Minibinder variants against Peptidase C39 domain-containing protein

The target was Peptidase C39 domain-containing protein.

Target sequence: MLKVKPFRQETGYCGPASLKMVFNYYGVTKSEKELVRLTDCTLDRGVEAHRLLQAARDLGFDGFIKDFTEFEEVRKQVKERQTPVIVDWFSEDDGHYSVVVDIDEENIYLLDPEIGYVRAMRLKKFYRVWFDFPGDFLKSSDDLTIRRMMVIYPTNKE

Starting binder sequence: RREKRKKFSELEDDPLFQLYIEMLKEKLRDPNATAEEIKVIIKELSEMTPDFLDKLHKILKSIR

The two are predicted to dock like this:
Amino acid sequence: MLKVKPFRQETGYCGPASLKMVFNYYGVTKSEKELVRLTDCTLDRGVEAHRLLQAARDLGFDGFIKDFTEFEEVRKQVKERQTPVIVDWFSEDDGHYSVVVDIDEENIYLLDPEIGYVRAMRLKKFYRVWFDFPGDFLKSSDDLTIRRMMVIYPTNKE
Amino acid sequence: RREKRKKFSELEDDPLFQLYIEMLKEKLRDPNATAEEIKVIIKELSEMTPDFLDKLHKILKSIR
């Protein structure tokens, strides 16, 4: 399991909170408030993954966003490369960001900023809820995110 | 234990699956629908078949 320091988000800020935890894993401390400002995260819309990635790039990180991810790709990042993975998934009745800190044959382990600690989910269950879309309604198929992972790393680690 | 989930193509004639597809279509046309209502229907459909999310783009195009 990756040694990511837990952090409990303020309401609505799961994206900035997830990014904060990934930066902390790499020894960089940024406040949730600063990241909310840099990403233009709002309570009614949250924040899109490309804004999280751009904020990371502005702060000396780089990364990528991949859709239609399979669990073996997550395993490669988390287990082989020792890189936390940010995921955007449907948590009960809302879209939600969390940080993947481990994965095995049966479970994915999410450091969930809503509760401030690690939760386990069955891979088969997570696969079915691993989607989101921004805003209040789905405007087009292009707004839909399916099995999106985001990987963030320091620029001098590439 | 063997998981016996039907693929999307096997559900095209399933009345329950088609009911949920029609519910999704109705919510996508409803200006008063919420994102949460739409996401719940998508979750229910994806619980019926693991390949639903891969097919969702095609379904969304057919509504538009």
């Amino acid at each position: 399991m990756l040694k990511v320091k837990p952090f409990r988000q303020e309401t609505g800020y799961c994206g900035p909170a997830s990014l904060k935890m990934v930066f902390n894993y790499y020894g960089v401390t940024k406040s949730e408030k600063e990241l909310v400002r840099l990403t233009d995260c709002t309570l009614d819309r949250g924040v899109e993954a490309h804004r999280l990635l751009q904020a990371a790039r502005d702060l000396g990180f780089d990364g990528f966003i991949k859709d239609f991810t399979e669990f073996e790709e997550v395993r490669k990042q988390v287990k082989e490369r020792q890189t936390p993975v940010i995921v955007d998934w449907f948590s009960e009745d809302d879209g939600h960001y969390s940080v993947v800190v481990d994965i095995d044959e049966e479970n994915i382990y999410l450091l969930d900023p809503e509760i401030g600690y690690v939760r386990a989910m069955r891979l088969k269950k997570f696969y079915r809820v691993w989607f989101d879309f921004p805003g209040d309604f789905l405007k087009s198929s292009d707004d839909l995110t399916i099995r999106r992972m985001m990987v963030i790393y320091p620029t001098n680690k590439e | 234990r063997r998981e016996k989930r039907k693929k999307f193509s096997e559900l095209e004639d399933d009345p329950l699956f088609q009911l949920y597809i029609e519910m999704l279509k109705e919510k996508l046309r409803d200006p008063n629908a919420t994102a949460e209502e739409i996401k719940v229907i998508i979750k229910e459909l994806s619980e019926m078949t693991p390949d639903f999310l891969d097919k969702l783009h095609k379904i969304l195009k057919s509504i538009r």

All structures and binding outcomes here were predicted computationally, and none was measured in an experiment.

Step 1. The starting binder, the first baseline, received three changes: Arg5 to Gln, Lys39 to Ile and His57 to Thr. Together they were expected to reduce affinity greatly. Lys39 had lain against target Phe90, Phe131 and Phe133 and formed a salt bridge with Asp132, while His57 had hydrogen-bonded to the backbone of target Ser141. Arg5 had sat near the like charge of target Arg128. The variant could not be placed reliably, and this step could not apportion the loss.

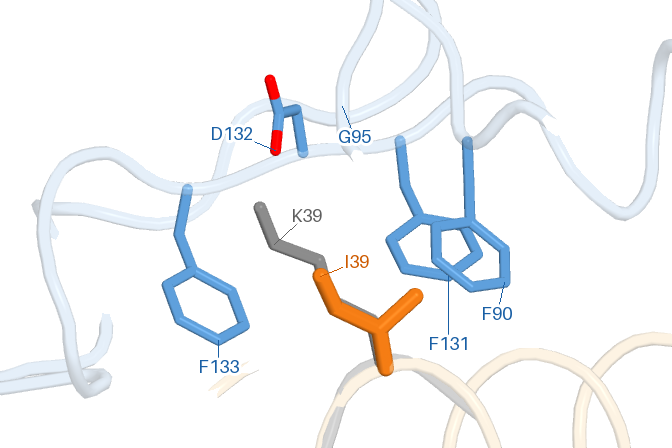
Lys39 to Ile, overlaid on the earlier pose, with the old side chain gray, the new one orange and target residues, including Phe90, Phe131 and Asp132, blue. Dashes in these pictures mark polar contacts in a single prediction; the discussion ignores those that don't recur across predictions.

Step 2. Arg64 to Leu, at the binder's C-terminus, was expected to enhance affinity. Arginine had hydrogen-bonded to the backbone of target Leu138 and Lys139, whereas leucine rested against Ser140 in the same loop. Binder Ala35 also shifted its packing from target Asp136 to Gly135. A nonpolar contact may suit this edge better than hydrogen bonds from a long, flexible side chain. The variant became the baseline.

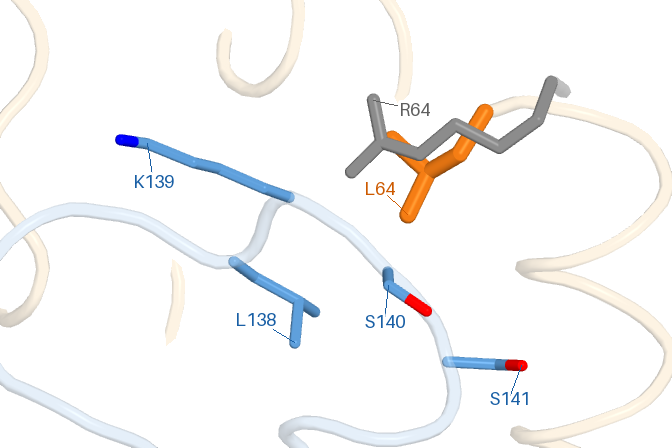
Arg64 to Leu, beside target Leu138, Lys139, Ser140 and Ser141.

Step 3. Changing Leu53 to Trp in binder helix 4 was expected to hurt binding severely. Leucine had fitted against target Arg128, Phe131 and Ile146, and with tryptophan no dependable complex emerged. The indole was probably too bulky for that space, and Leu53 stayed.

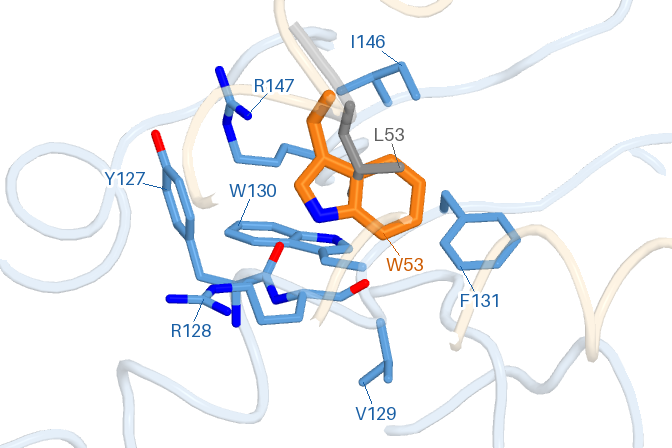
Leu53 to Trp, overlaid on the earlier pose, with target Arg128, Phe131 and Ile146.

Step 4. With Leu60 to Phe, also in helix 4, the design was expected to be a weaker binder. The ring kept leucine's contacts with target Leu138, Ser141 and Leu144 and added Phe133. However, binder Leu28, Ala35 and Val40 lost contact with target Leu138, Gly135 and Phe90, respectively, suggesting that the extra bulk disturbed the surrounding fit.

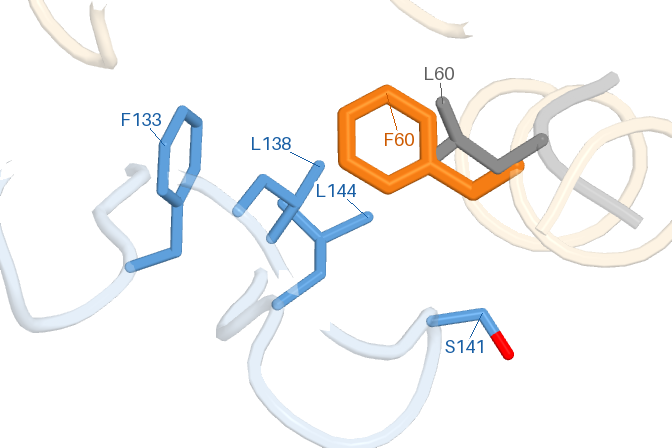
Leu60 to Phe, among target Phe133, Leu138, Ser141 and Leu144.

Step 5. Leu64 to His, at the end of the binder, was expected to reduce affinity. Leucine's contact with target Ser140 disappeared, and histidine found no lasting partner. Binder Val40 and His57 also drew away from target Phe90 and Leu144, respectively. The more polar ring seemed less able to hold this end in place, and Leu64 remained.

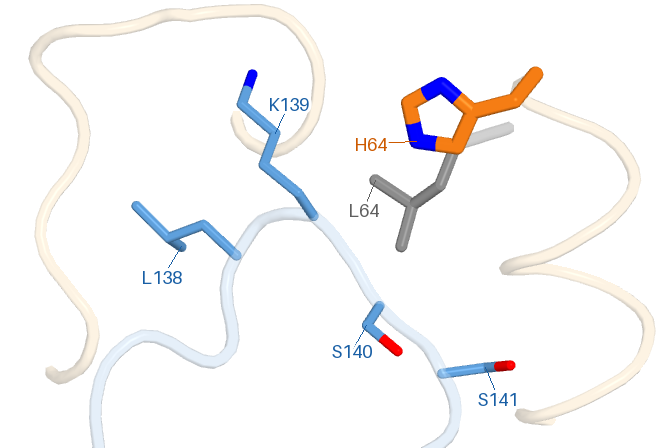
Leu64 to His, near target Leu138 through Ser141.

Step 6. Lys39 to His and Glu47 to Trp in binder helix 3 were combined with Pro50 to Arg in the following loop. The result was expected to be a far weaker binder. In the baseline, Lys39 had formed salt bridges with target Asp94 and Asp132, while target Arg128 had hydrogen-bonded to the binder backbone at Glu47 and touched Pro50. The variant's placement was uncertain, so disruption at either site could have been responsible.

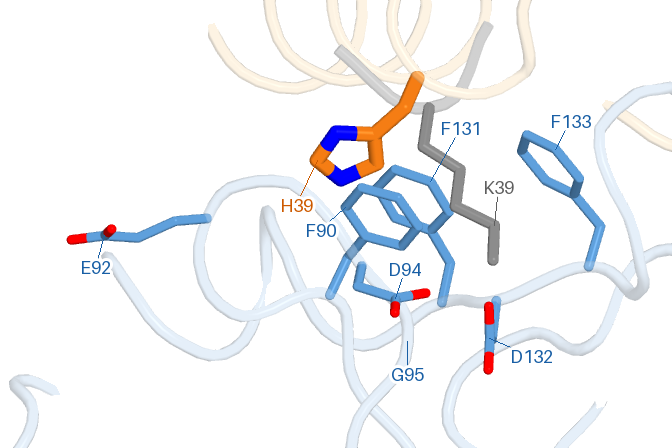
Lys39 to His, with target Phe90, Asp94, Phe131, Asp132 and Phe133.

Step 7. Lys43 to Leu, Glu47 to Trp and Pro50 to Trp, in the same stretch of the binder, were together expected to hurt binding. Leu43 still met target Phe90 and Phe131 but lacked lysine's contact with Val129. Trp47 lay against target Lys125 and Arg128 without the former backbone hydrogen bond, and position 50 moved from target Arg128 to Tyr127. The new contacts apparently did not repay those lost, though no change was isolated.

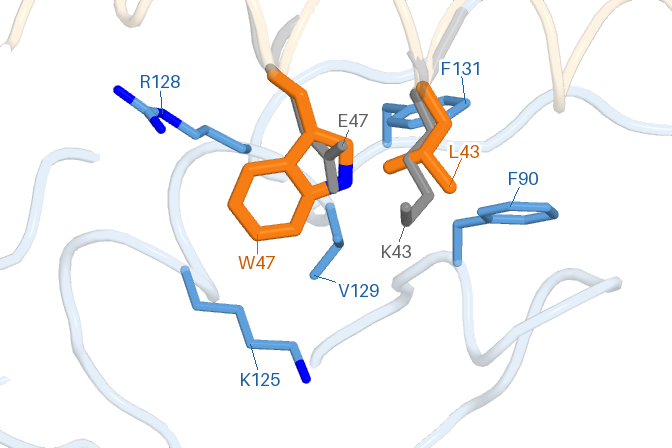
Lys43 to Leu and Glu47 to Trp, with target Phe90, Lys125, Arg128 and Phe131.

Step 8. The binder loop changes Glu3 to Arg and Pro31 to Lys, along with Lys39 to Arg, were expected to reduce affinity. Arg39 reproduced lysine's aromatic packing, salt bridges and hydrogen bond to the backbone of target Phe133. Position 3 lost a faint contact with target Arg128, and position 31 had no stable partner before or after. The contacts did not explain the outcome.

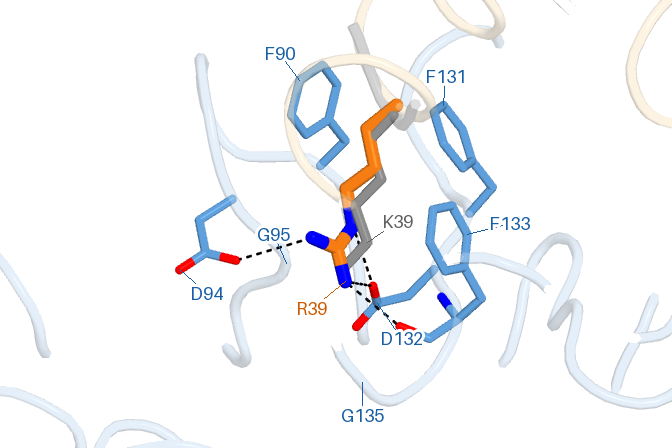
Lys39 to Arg, with target Phe90, Asp94, Phe131, Asp132 and Phe133.

Step 9. Glu3 to Arg and Arg5 to Lys near the binder's N-terminus, with His57 to Ala in helix 4, were expected to help binding. His57 had touched target Phe68, Ser141 and Leu144 and hydrogen-bonded to the Ser141 backbone, whereas alanine only grazed the latter two residues. Lys5 now brushed target Arg128, as Glu3 had. Binder Ala35 regained packing and a backbone hydrogen bond with target Asp136, although binder Glu36 approached the like charge of target Asp93. Helix 3 may have seated better, but no single change could be credited. All three entered the baseline.

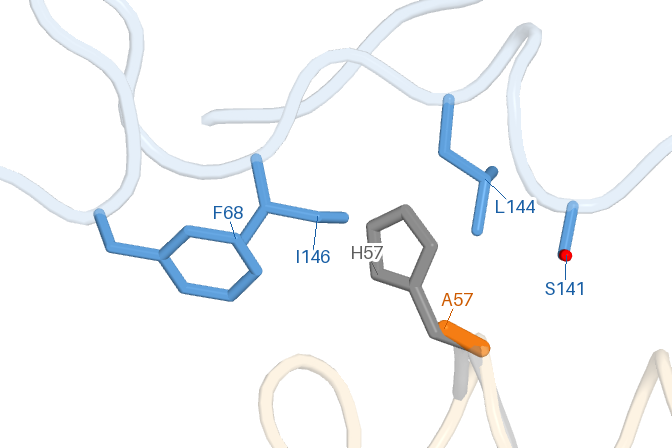
His57 to Ala, near target Phe68, Ser141, Leu144 and Ile146.

Step 10. Lys43 to Met in binder helix 3 was expected to reduce affinity. Methionine met the same target residues as lysine, Phe90, Val129 and Phe131, so lost packing was not an evident cause. Lysine's charge may have suited the acidic target stretch from Glu92 to Asp94, although no salt bridge supported that inference.

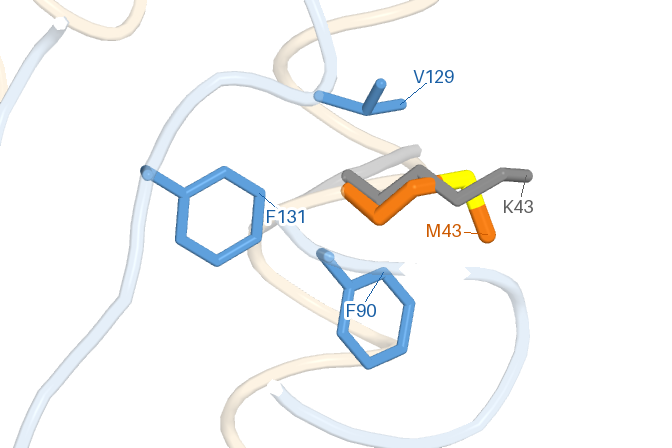
Lys43 to Met, against target Phe90, Val129 and Phe131.

Step 11. After Ser46 to Lys in helix 3, the design was expected to be a much weaker binder. Serine had nestled against target Arg128, with hydrogen bonds involving the backbone of each residue. The lysine variant had no trustworthy bound arrangement. A long, positive side chain probably conflicted with that arginine in both size and charge.

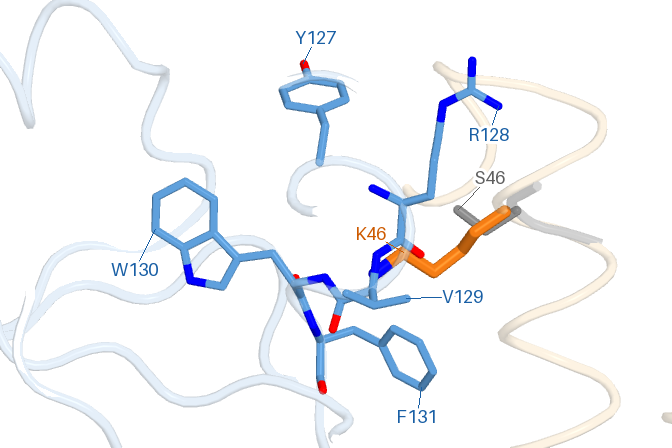
Ser46 to Lys, overlaid on the earlier pose, with target Tyr127 through Phe131.

Step 12. Binder helix 3 received Lys39 to His, Ile42 to Ala and Lys43 to Leu, which were expected to hurt binding greatly. All three original side chains had pressed against target Phe131, and both lysines also against Phe90. No reliable pose remained. Thinner cover over these rings and the removal of positive charge were plausible causes that could not be separated.

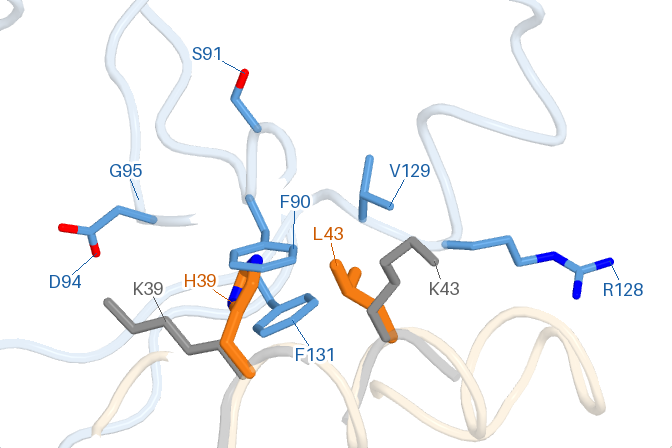
Lys39 to His and Lys43 to Leu, overlaid on the earlier pose, with target Phe90, Asp94 and Phe131.

Step 13. Leu56 to Thr in binder helix 4 was expected to reduce affinity sharply. Leucine had made a hydrophobic contact with target Leu144, and the variant could not be positioned with confidence. Threonine is shorter, more polar and less favorable in helices, so it may have weakened both the contact and the helix presenting it.

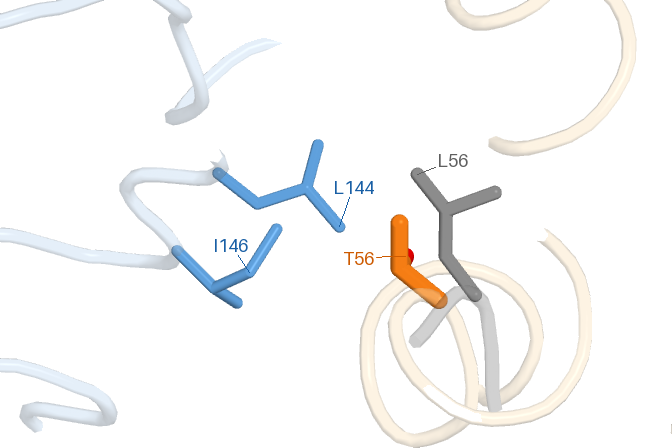
Leu56 to Thr, overlaid on the earlier pose, with target Leu144 and Ile146.

Step 14. In the binder loop between helices 3 and 4, Pro50 to Glu was expected to hurt binding badly. Proline had rested against target Arg128. Although glutamate could in principle pair with arginine, no well-defined complex resulted. Proline's compact ring and its restraint on the loop probably mattered more than an opposite charge.

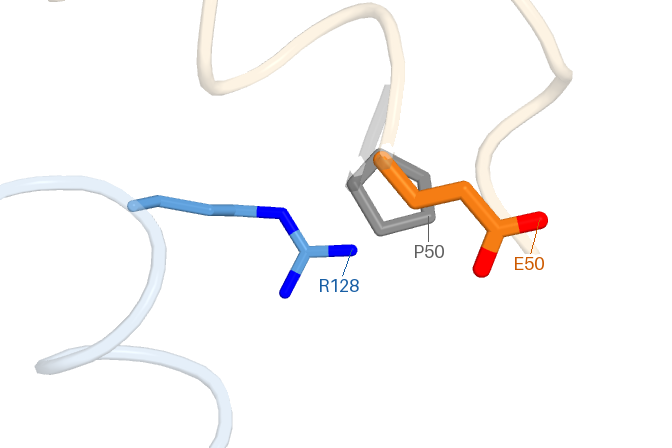
Pro50 to Glu, beside target Arg128.

Step 15. The variant carrying Leu28 to Phe in helix 2 was expected to be a far weaker binder. Leucine had packed against target Leu138, which phenylalanine only skimmed despite its size. Binder Glu36 left target Asp93 for the similarly negative Asp94, and binder Val40 lost target Phe90. The ring may have displaced the neighboring helix 3.

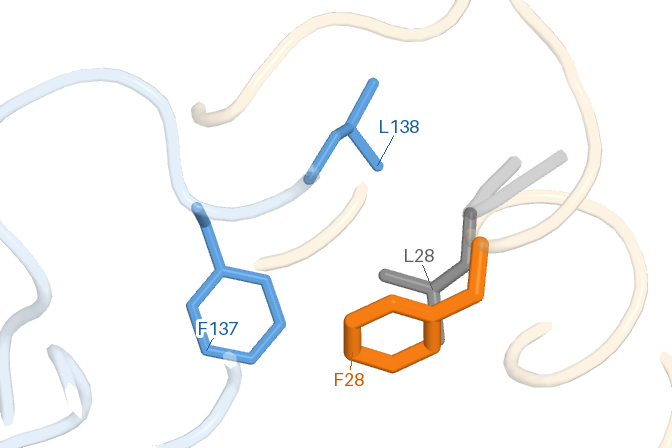
Leu28 to Phe, near target Phe137 and Leu138.

Step 16. Leu60 to Arg in binder helix 4 was expected to reduce affinity greatly. Arginine kept contact with target Leu138 and Ser141 and hydrogen-bonded to the backbone of Leu138 and Lys139, but no longer touched Leu144. Binder Ala35 also lost its packing and hydrogen bond with target Asp136. The new bonds probably could not offset placing a long, charged group in a largely nonpolar site.

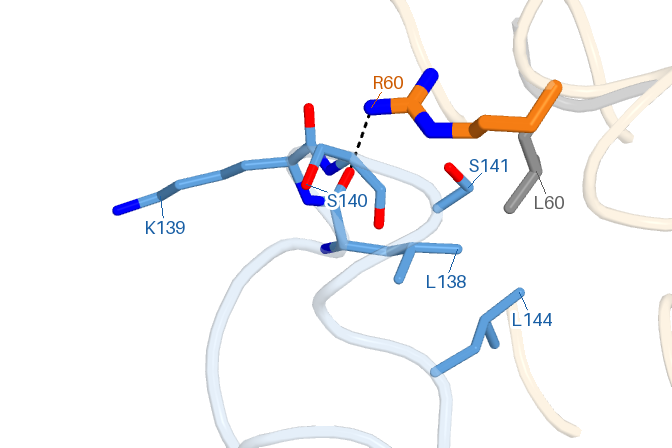
Leu60 to Arg, with target Leu138, Lys139, Ser141 and Leu144.

Step 17. Leu60 to Ile, at the same binder position, was expected to enhance affinity. Isoleucine retained target Leu138 and Ser141 while giving up Leu144. Elsewhere, binder Leu53 gained contact with target Arg128, and binder Glu36 no longer sat close to the like charge of target Asp93. Considered alongside phenylalanine and arginine, this suggested that a compact aliphatic shape let the surrounding interface settle best. Ile60 joined the baseline.

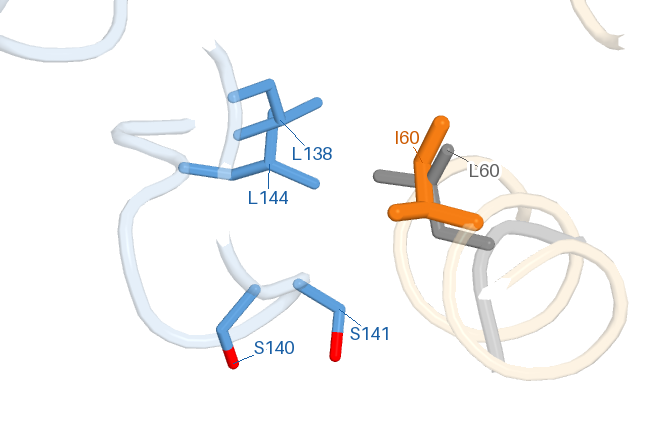
Leu60 to Ile, with target Leu138, Ser140, Ser141 and Leu144.

Step 18. Changing Lys27 to Met in binder helix 2 was expected to hurt binding. Neither side chain touched the target consistently, so the contacts offered no explanation. An effect on the binder's own fold was possible.

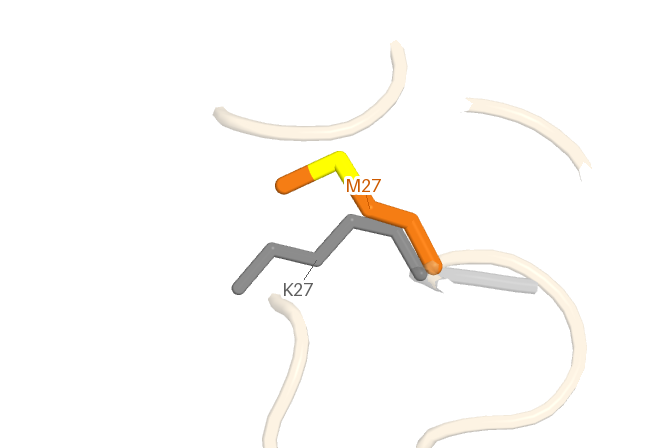
Lys27 to Met, with no target residue close enough to be drawn.

Step 19. Lys39 to Ile in binder helix 3, made alone, was expected to reduce affinity severely. Lysine had lain along target Phe90, Phe131 and Phe133, paired with Asp94 and Asp132, and hydrogen-bonded to the Phe133 backbone. As in step 1, the isoleucine variant could not be placed reliably. Hydrophobicity alone seemed insufficient at a site that also called for reach and positive charge.

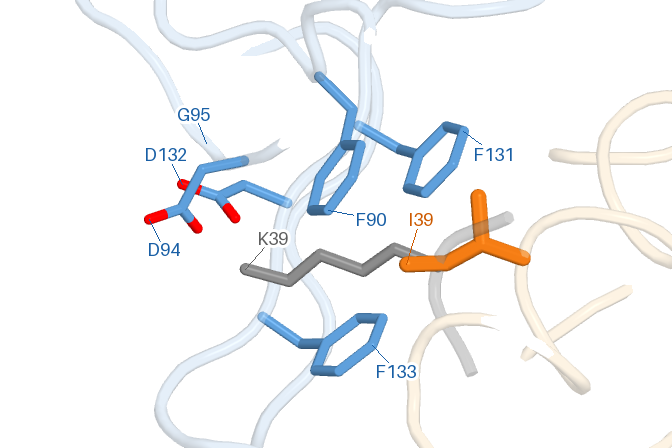
Lys39 to Ile, with target Phe90, Asp94, Phe131, Asp132 and Phe133.

The highest-ranked design was the baseline from step 17, carrying Glu3 to Arg, Arg5 to Lys, His57 to Ala, Leu60 to Ile and Arg64 to Leu. It was expected to be a far stronger binder than the start, and its interface was predicted with confidence.

Final binder sequence: RRRKKKKFSELEDDPLFQLYIEMLKEKLRDPNATAEEIKVIIKELSEMTPDFLDKLAKIIKSIL

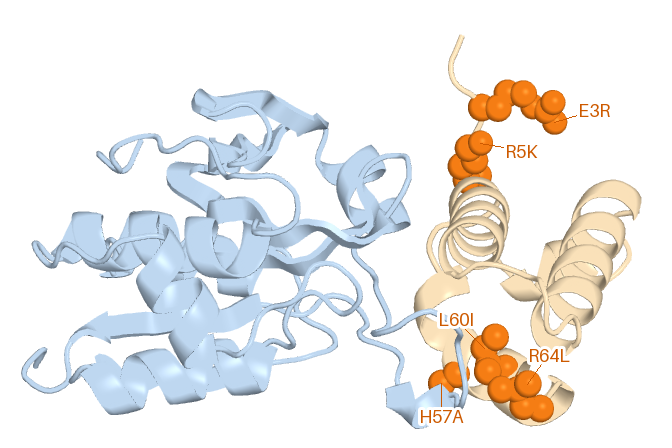
The whole final complex, with the target pale blue, the binder pale orange and side chains that differ from the start as orange spheres.

The predictions favored a binder whose helix 3 covered target Phe90, Phe131 and Phe133 with nonpolar Ala35, Ile38, Val40 and Ile42 and the long side chains of Lys39 and Lys43. Lysine was preferred at both positions, and at 39 it also reached target Asp94 and Asp132. Around target Arg128, the favored binder features were a small, hydrogen-bonding Ser46, the Glu47 backbone and Pro50. Binder Asp54 paired with target Arg147, though it was never varied.

Toward target Leu138, Ser140, Ser141, Leu144 and Ile146, the predictions favored medium-sized aliphatic side chains: leucine at binder positions 28, 53, 56 and 64, and isoleucine at 60. Histidine at 57 was dispensable, at least alongside the N-terminal changes. The predictions argued against aromatic bulk at 28, 53 and 60, threonine at 56, lysine at 46, glutamate at 50 and arginine at 60. Extra local contacts did not improve predicted affinity when they came at the expense of the wider fit.